Researcher: The target is the chaperone NapD: MSHEQTEDEGYIGCIVGAVVQLKPDTATETGQQLAACAGVEIHGEDEQSRLVITMEAATSKAALKLTEQIQNMDGVLSVTPVYQHCEENQQQDQQGGWKWR

The starting nanobody, numbered sequentially, is: QVQLVESGGGLVQPGGSLRLSCAASGSSFISLIRGWYRQAPGKQRELVAHITRMGSTRYADSVKGRFTISRDNAKNTVYLQMNSLKPEDTAVYYCNEKSFKVDLGSYIRAEEYDSWGQGTQVTVSS

Backbone model:
Amino acid sequence: MSHEQTEDEGYIGCIVGAVVQLKPDTATETGQQLAACAGVEIHGEDEQSRLVITMEAATSKAALKLTEQIQNMDGVLSVTPVYQHCEENQQQDQQGGWKWR
Amino acid sequence: QVQLVESGGGLVQPGGSLRLSCAASGSSFISLIRGWYRQAPGKQRELVAHITRMGSTRYADSVKGRFTISRDNAKNTVYLQMNSLKPEDTAVYYCNEKSFKVDLGSYIRAEEYDSWGQGTQVTVSS
Repeated sequence: MSHEQTEDEGYIGCIVGAVVQLKPDTATETGQQLAACAGVEIHGEDEQSRLVITMEAATSKAALKLTEQIQNMDGVLSVTPVYQHCEENQQQDQQGGWKWR
Repeated sequence: QVQLVESGGGLVQPGGSLRLSCAASGSSFISLIRGWYRQAPGKQRELVAHITRMGSTRYADSVKGRFTISRDNAKNTVYLQMNSLKPEDTAVYYCNEKSFKVDLGSYIRAEEYDSWGQGTQVTVSS
């Protein structure tokens, strides 16, 4: 399946909501690095250096890879997925969502 | 929670254009996907178009090239520009939003929401 034809015409891929725990000592720098990741948006932060983010990727495999990349960043202690909606390869359930707790 | 208000429907001749708007209120939710579905009498509701926060779009085959979905983050509003309208486009058009809320208190809680507007009628007739 050609990815240049299906990315714009076939489906919206995968969107993941997650909570990222940062090391407090470097949270500002790590947050800036996180915000620079393609497909990542930061929606809020608390006083314990936890960020609410969304990740948008073309496939569920790409979303998982992005999650692993974030988990491996210096200054990231954990990534906890809390919401997922993916439409790749799910033509019977195009409105389905996935939820992680 | 999130309330969705559609506007812009009406009666138009074949070949004409309409622009639908979907404004959202309710500020504590993270909006992920907003889009348009339509339902003609006696038919199932069908997807017309989606747009994500980051701008990725999906269109039903029947509207590709004629309809354009867009998003104005400052107004928290999504638009559907409908050009080259056909009688087959006659339906009630519903705005939909998929969103979630995360509480970061002492215990992380997440809730997902699938919200619908009341609908706006589009009629394409000579």

Modeller: Every structure and binding outcome here comes from computation rather than experiment.

Researcher: The binder's F100, in CDR3, rests on target strand residues G17, T54 and Y83. Does F100->D hurt predicted binding?

Modeller: Yes, severely. Aspartate keeps only Y83, with a hydrogen bond, and the binder docks differently. A small, charged group probably cannot replace a ring covering this patch.

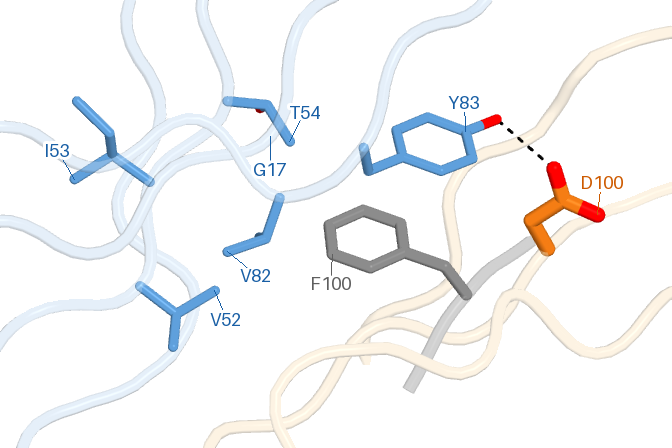
F100->D, old side chain gray and new orange, with target G17, T54 and Y83 in blue. Throughout, dashed lines are the polar contacts of just the one model drawn; the discussion ignores those that don't recur across predictions.

Researcher: T57 in CDR2 grazes target D8. Which way does modelled binding move with T57->A?

Modeller: It stays flat. Alanine only brushes target D8 and G10, so the position seems peripheral.

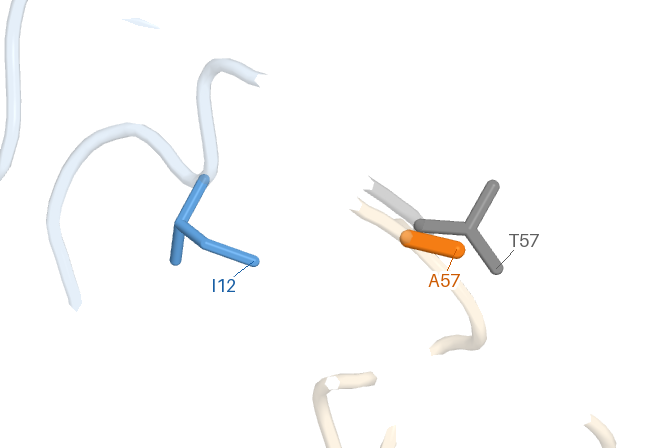
T57->A beside target I12.

Researcher: S28 in CDR1 has no lasting contact, while M54 in CDR2 meets target G39 and E56. After S28->T and M54->R, is binding predicted to be more or less avid?

Modeller: Apparently neither. T28 stays unengaged, and R54 keeps both contacts, adding a backbone hydrogen bond to E56 that presumably needs no particular side chain.

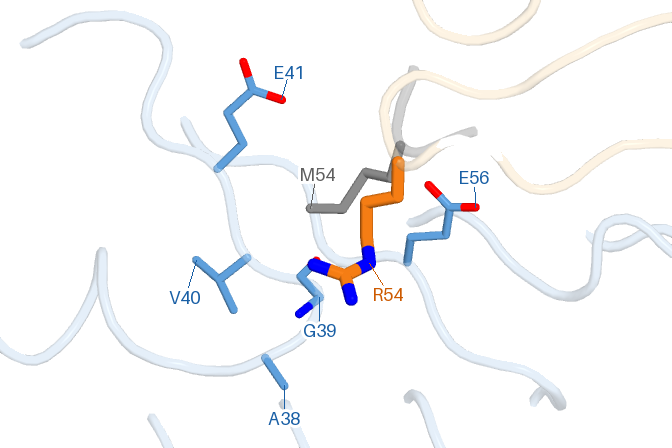
M54->R with target G39, E41 and E56.

Researcher: CDR1's L32 touches target I15, T54 and Y83. CDR3's L104 touches target V19, D46, R50 and V52, its backbone bonding to R50. Does the mutant with L32->Q and L104->I bind more tightly than the incumbent?

Modeller: No, predicted binding is essentially unchanged. Q32 keeps its neighbours, I104 just skims D46 and R50, and the binder shifts, losing hydrogen bonds from its R58 and G105. The contacts don't explain why this costs so little.

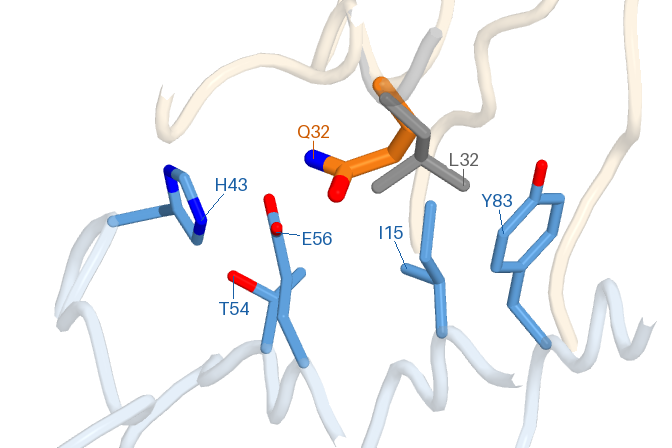
L32->Q among target I15, T54 and Y83.

Researcher: K98 in CDR3 leans on target H85. Does K98->V hurt?

Modeller: No, computed binding holds level. Valine meets target W100 instead, and the binder shifts. Its R53 and M54 gain backbone bonds to target E56, perhaps offsetting contacts lost by its I33, S56 and R58.

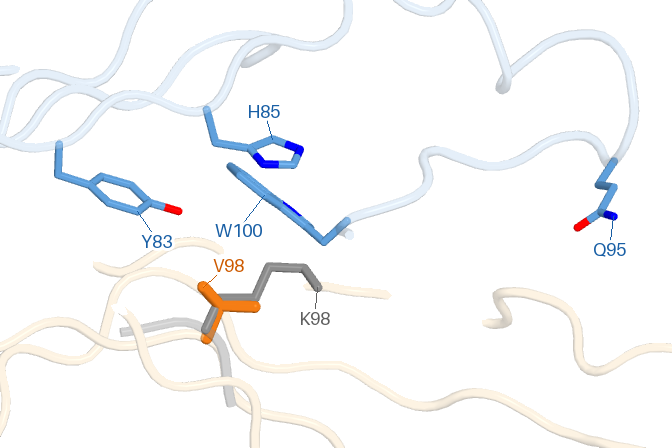
K98->V with target H85 and W100.

Researcher: Which way does binding move with L104->F, replacing the leucine against target V19, D46, R50 and V52?

Modeller: Nowhere, by prediction. The ring retains all but D46, while binder positions 104 and 105 lose their backbone bonds to R50. New CDR2 contacts may compensate.

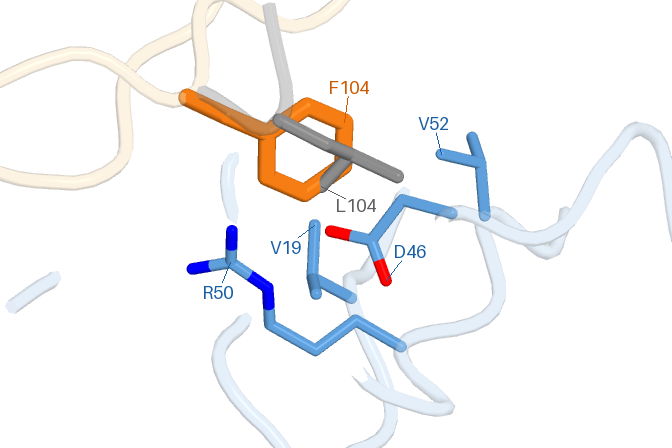
L104->F with target V19, D46, R50 and V52.

Researcher: H50 in CDR2 scarcely reaches target I12 and E87. After H50->Y, is binding more or less avid?

Modeller: Neither, as modelled. The longer tyrosine settles against target I12 and W100 and hydrogen-bonds to E87, but these additions bring no evident benefit.

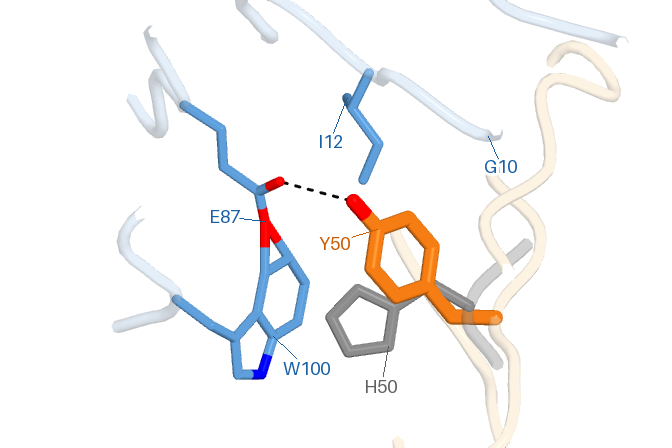
H50->Y near target I12, E87 and W100.

Researcher: CDR2's R58 lies against target G10 and Y11, bonds to G10's backbone and forms a salt bridge with target E87. Binder Y59 has no stable partner. Do R58->N and Y59->F tighten binding?

Modeller: No, the prediction is about the same. N58 keeps those partners, now hydrogen-bonding to E87, and adds target I12 and W100, the latter also brushed by F59. Neutral contacts may substitute for the salt bridge. The starting design remains the incumbent.

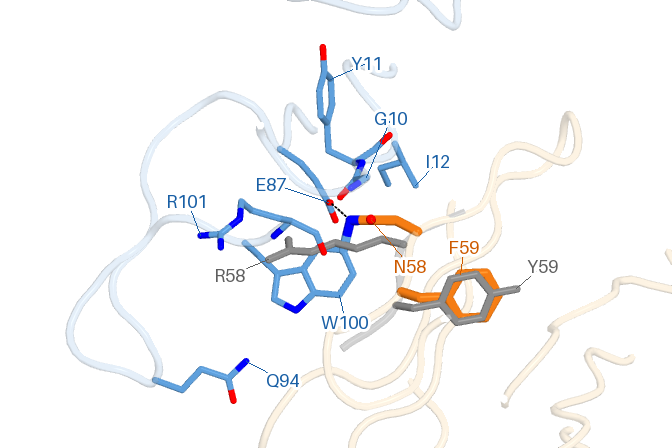
R58->N and Y59->F with target G10, Y11, I12, E87 and W100.

Researcher: T52 in CDR2 touches target I12, I15 and E56, hydrogen-bonding to the last. Does T52->S hurt predicted binding?

Modeller: No, it helps, and this mutant becomes the incumbent. Serine keeps I12 and the E56 bond, though binder R58 loses its bond to target G10. Possibly the hydroxyl fits more easily without threonine's methyl group.

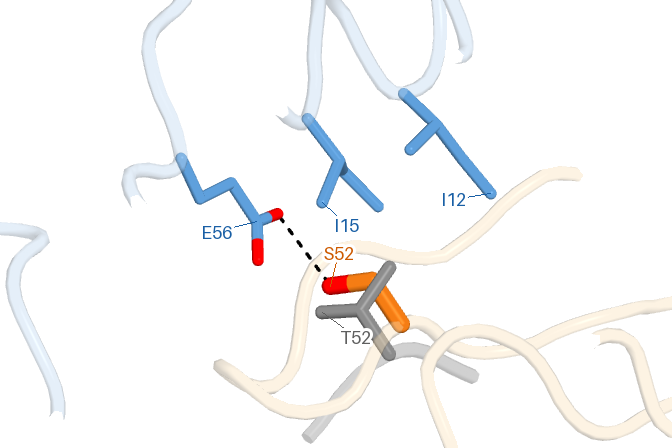
T52->S with target I12, I15 and E56.

Researcher: Binder L32 now sits against target I15 and Y83. Which way does computed binding move with L32->V?

Modeller: Upward, so V32 joins S52 in the incumbent. Valine touches the same pair. Its compact hydrophobic shape may suit these strands, but the contacts alone don't explain the gain.

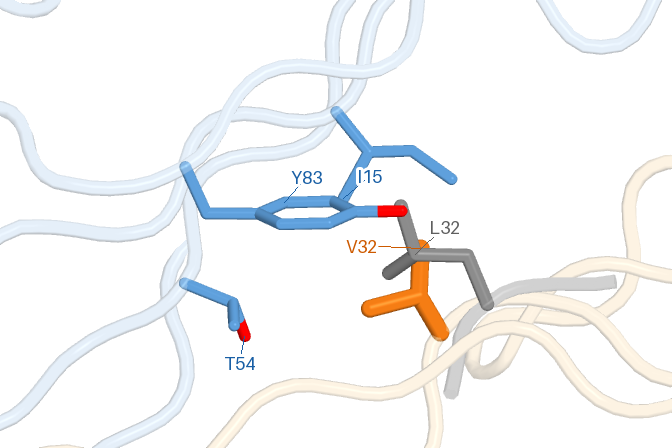
L32->V with target I15, T54 and Y83.

Researcher: CDR2's R53 contacts target E41 and H43, forming a salt bridge with E41. CDR3's Y107 has no persistent contact. After R53->Y and Y107->P, is binding more or less avid?

Modeller: More avid, the prediction suggests, and both are carried forward. Y53 lies against the same pair without the salt bridge, P107 stays unengaged, and binder I30 gains target V52, while binder S56 and R58 each lose an interaction. The ring may fit well, or proline may stiffen CDR3, but neither change can be credited alone.

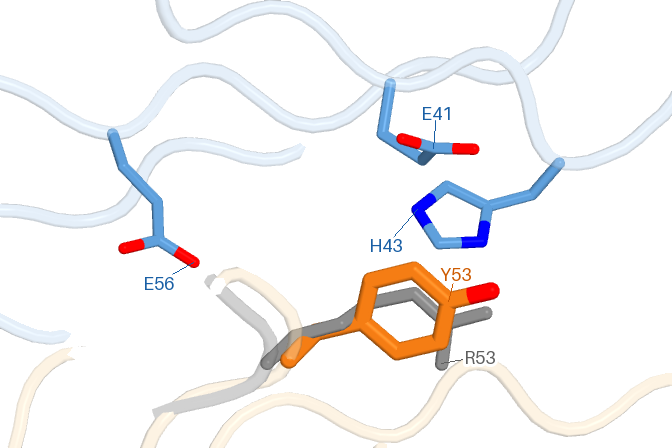
R53->Y with target E41, H43 and E56.

Researcher: Binder L104 now touches target V19 and D46, its backbone bonding to target R50. Does the L104->Q mutant bind more tightly than the incumbent?

Modeller: No, expected binding is essentially unchanged. Glutamine merely grazes D46 and R50, but binder V102 picks up V19, perhaps covering for the leucine.

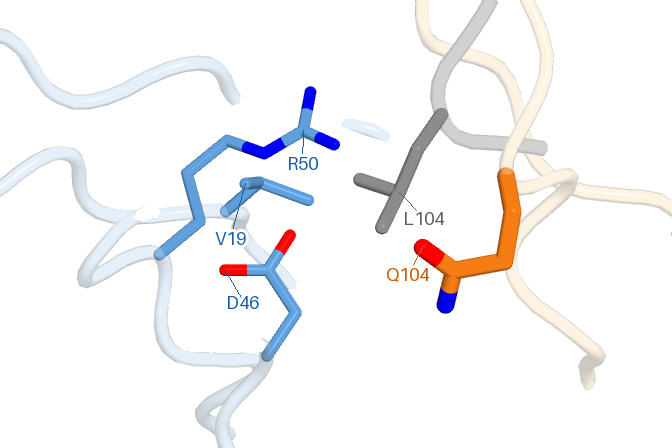
L104->Q with target V19, D46 and R50.

Researcher: Binder Y53 covers target E41 and H43, and binder F100 covers target G17, T54 and Y83. Do Y53->S and F100->I hurt?

Modeller: Yes, predicted binding weakens. S53 hydrogen-bonds to E41, I100 retains only Y83, and binder I30 loses target V52. Removing both rings probably leaves the strands less covered, though their shares cannot be separated.

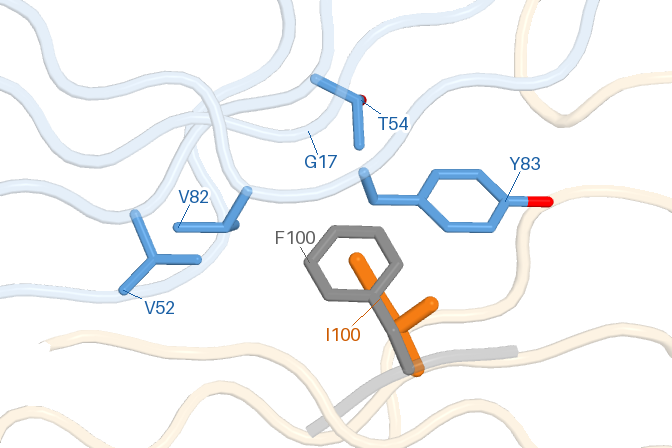
F100->I with target G17, T54 and Y83.

Researcher: R109 in CDR3 lightly touches target V82. Which way does modelled binding move with R109->F?

Modeller: It stays level. Phenylalanine makes the same glancing contact, suggesting little surface to bury here.

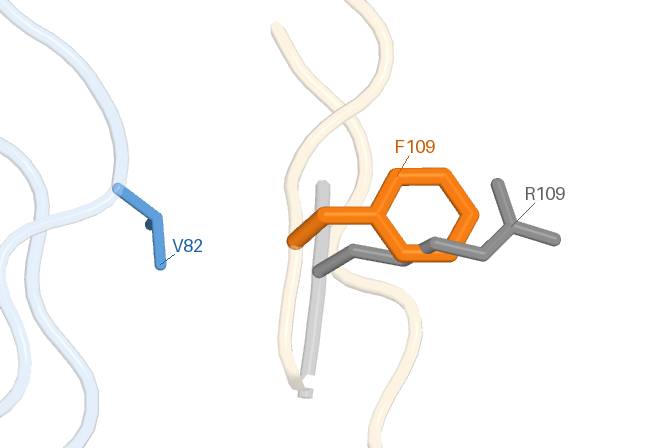
R109->F beside target V82.

Researcher: Binder M54 rests on target G39 and E56, now with a backbone bond to E56. After M54->G, is predicted binding more or less avid?

Modeller: Apparently neither. Glycine only skims target E41 and E56, but binder S56 regains a hydrogen bond to E56, which may balance the loss.

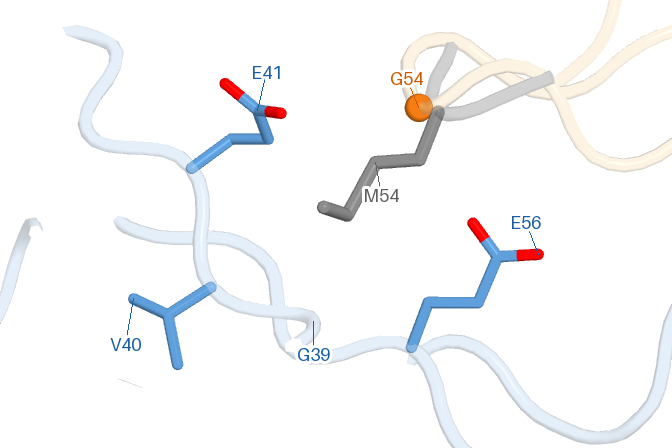
M54->G with target G39, E41 and E56.

Researcher: Binder S52 hydrogen-bonds to target E56. Does the S52->D mutant bind more tightly than the incumbent?

Modeller: No, computed binding is weaker. Aspartate touches target I12 and I15 but puts a negative charge beside E56. Binder Y53 rearranges its contacts, and binder M54 loses its backbone bond. Repulsion is the likely cause.

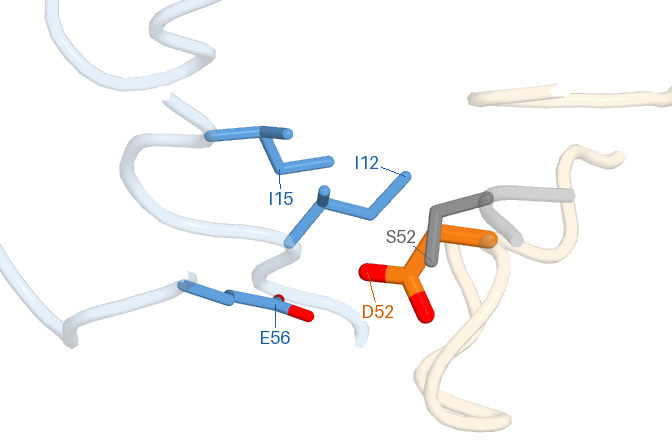
S52->D with target I12, I15 and E56.

Researcher: Which design comes out best overall?

Modeller: The one carrying L32->V, T52->S, R53->Y and Y107->P, predicted to bind far better than the start, with a confidently modelled interface: QVQLVESGGGLVQPGGSLRLSCAASGSSFISVIRGWYRQAPGKQRELVAHISYMGSTRYADSVKGRFTISRDNAKNTVYLQMNSLKPEDTAVYYCNEKSFKVDLGSPIRAEEYDSWGQGTQVTVSS

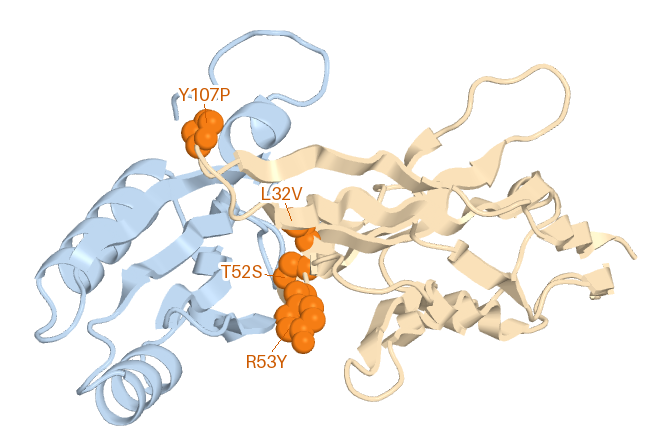
The final complex, target pale blue and binder pale orange, with side chains that differ from the start as orange spheres.

Researcher: What does NapD want from a binder?

Modeller: The predictions favor hydrophobic cover across its strands: an aromatic ring at binder position 100 over target G17, T54 and Y83, and a compact valine at 32 against target I15 and Y83. Binder I30, I33 and V102 extend that cover, though they are untested. In CDR2, a small, neutral hydrogen-bond donor at 52 suits target E56, and tyrosine at 53, over target E41 and H43, is favored in company with proline at 107.

Binder positions 50, 54, 57, 58, 98, 104 and 109 tolerate the changes tried, and extra contacts there need not help. The predictions argue against aspartate at 52 or 100, and against giving up the rings at 53 and 100 together.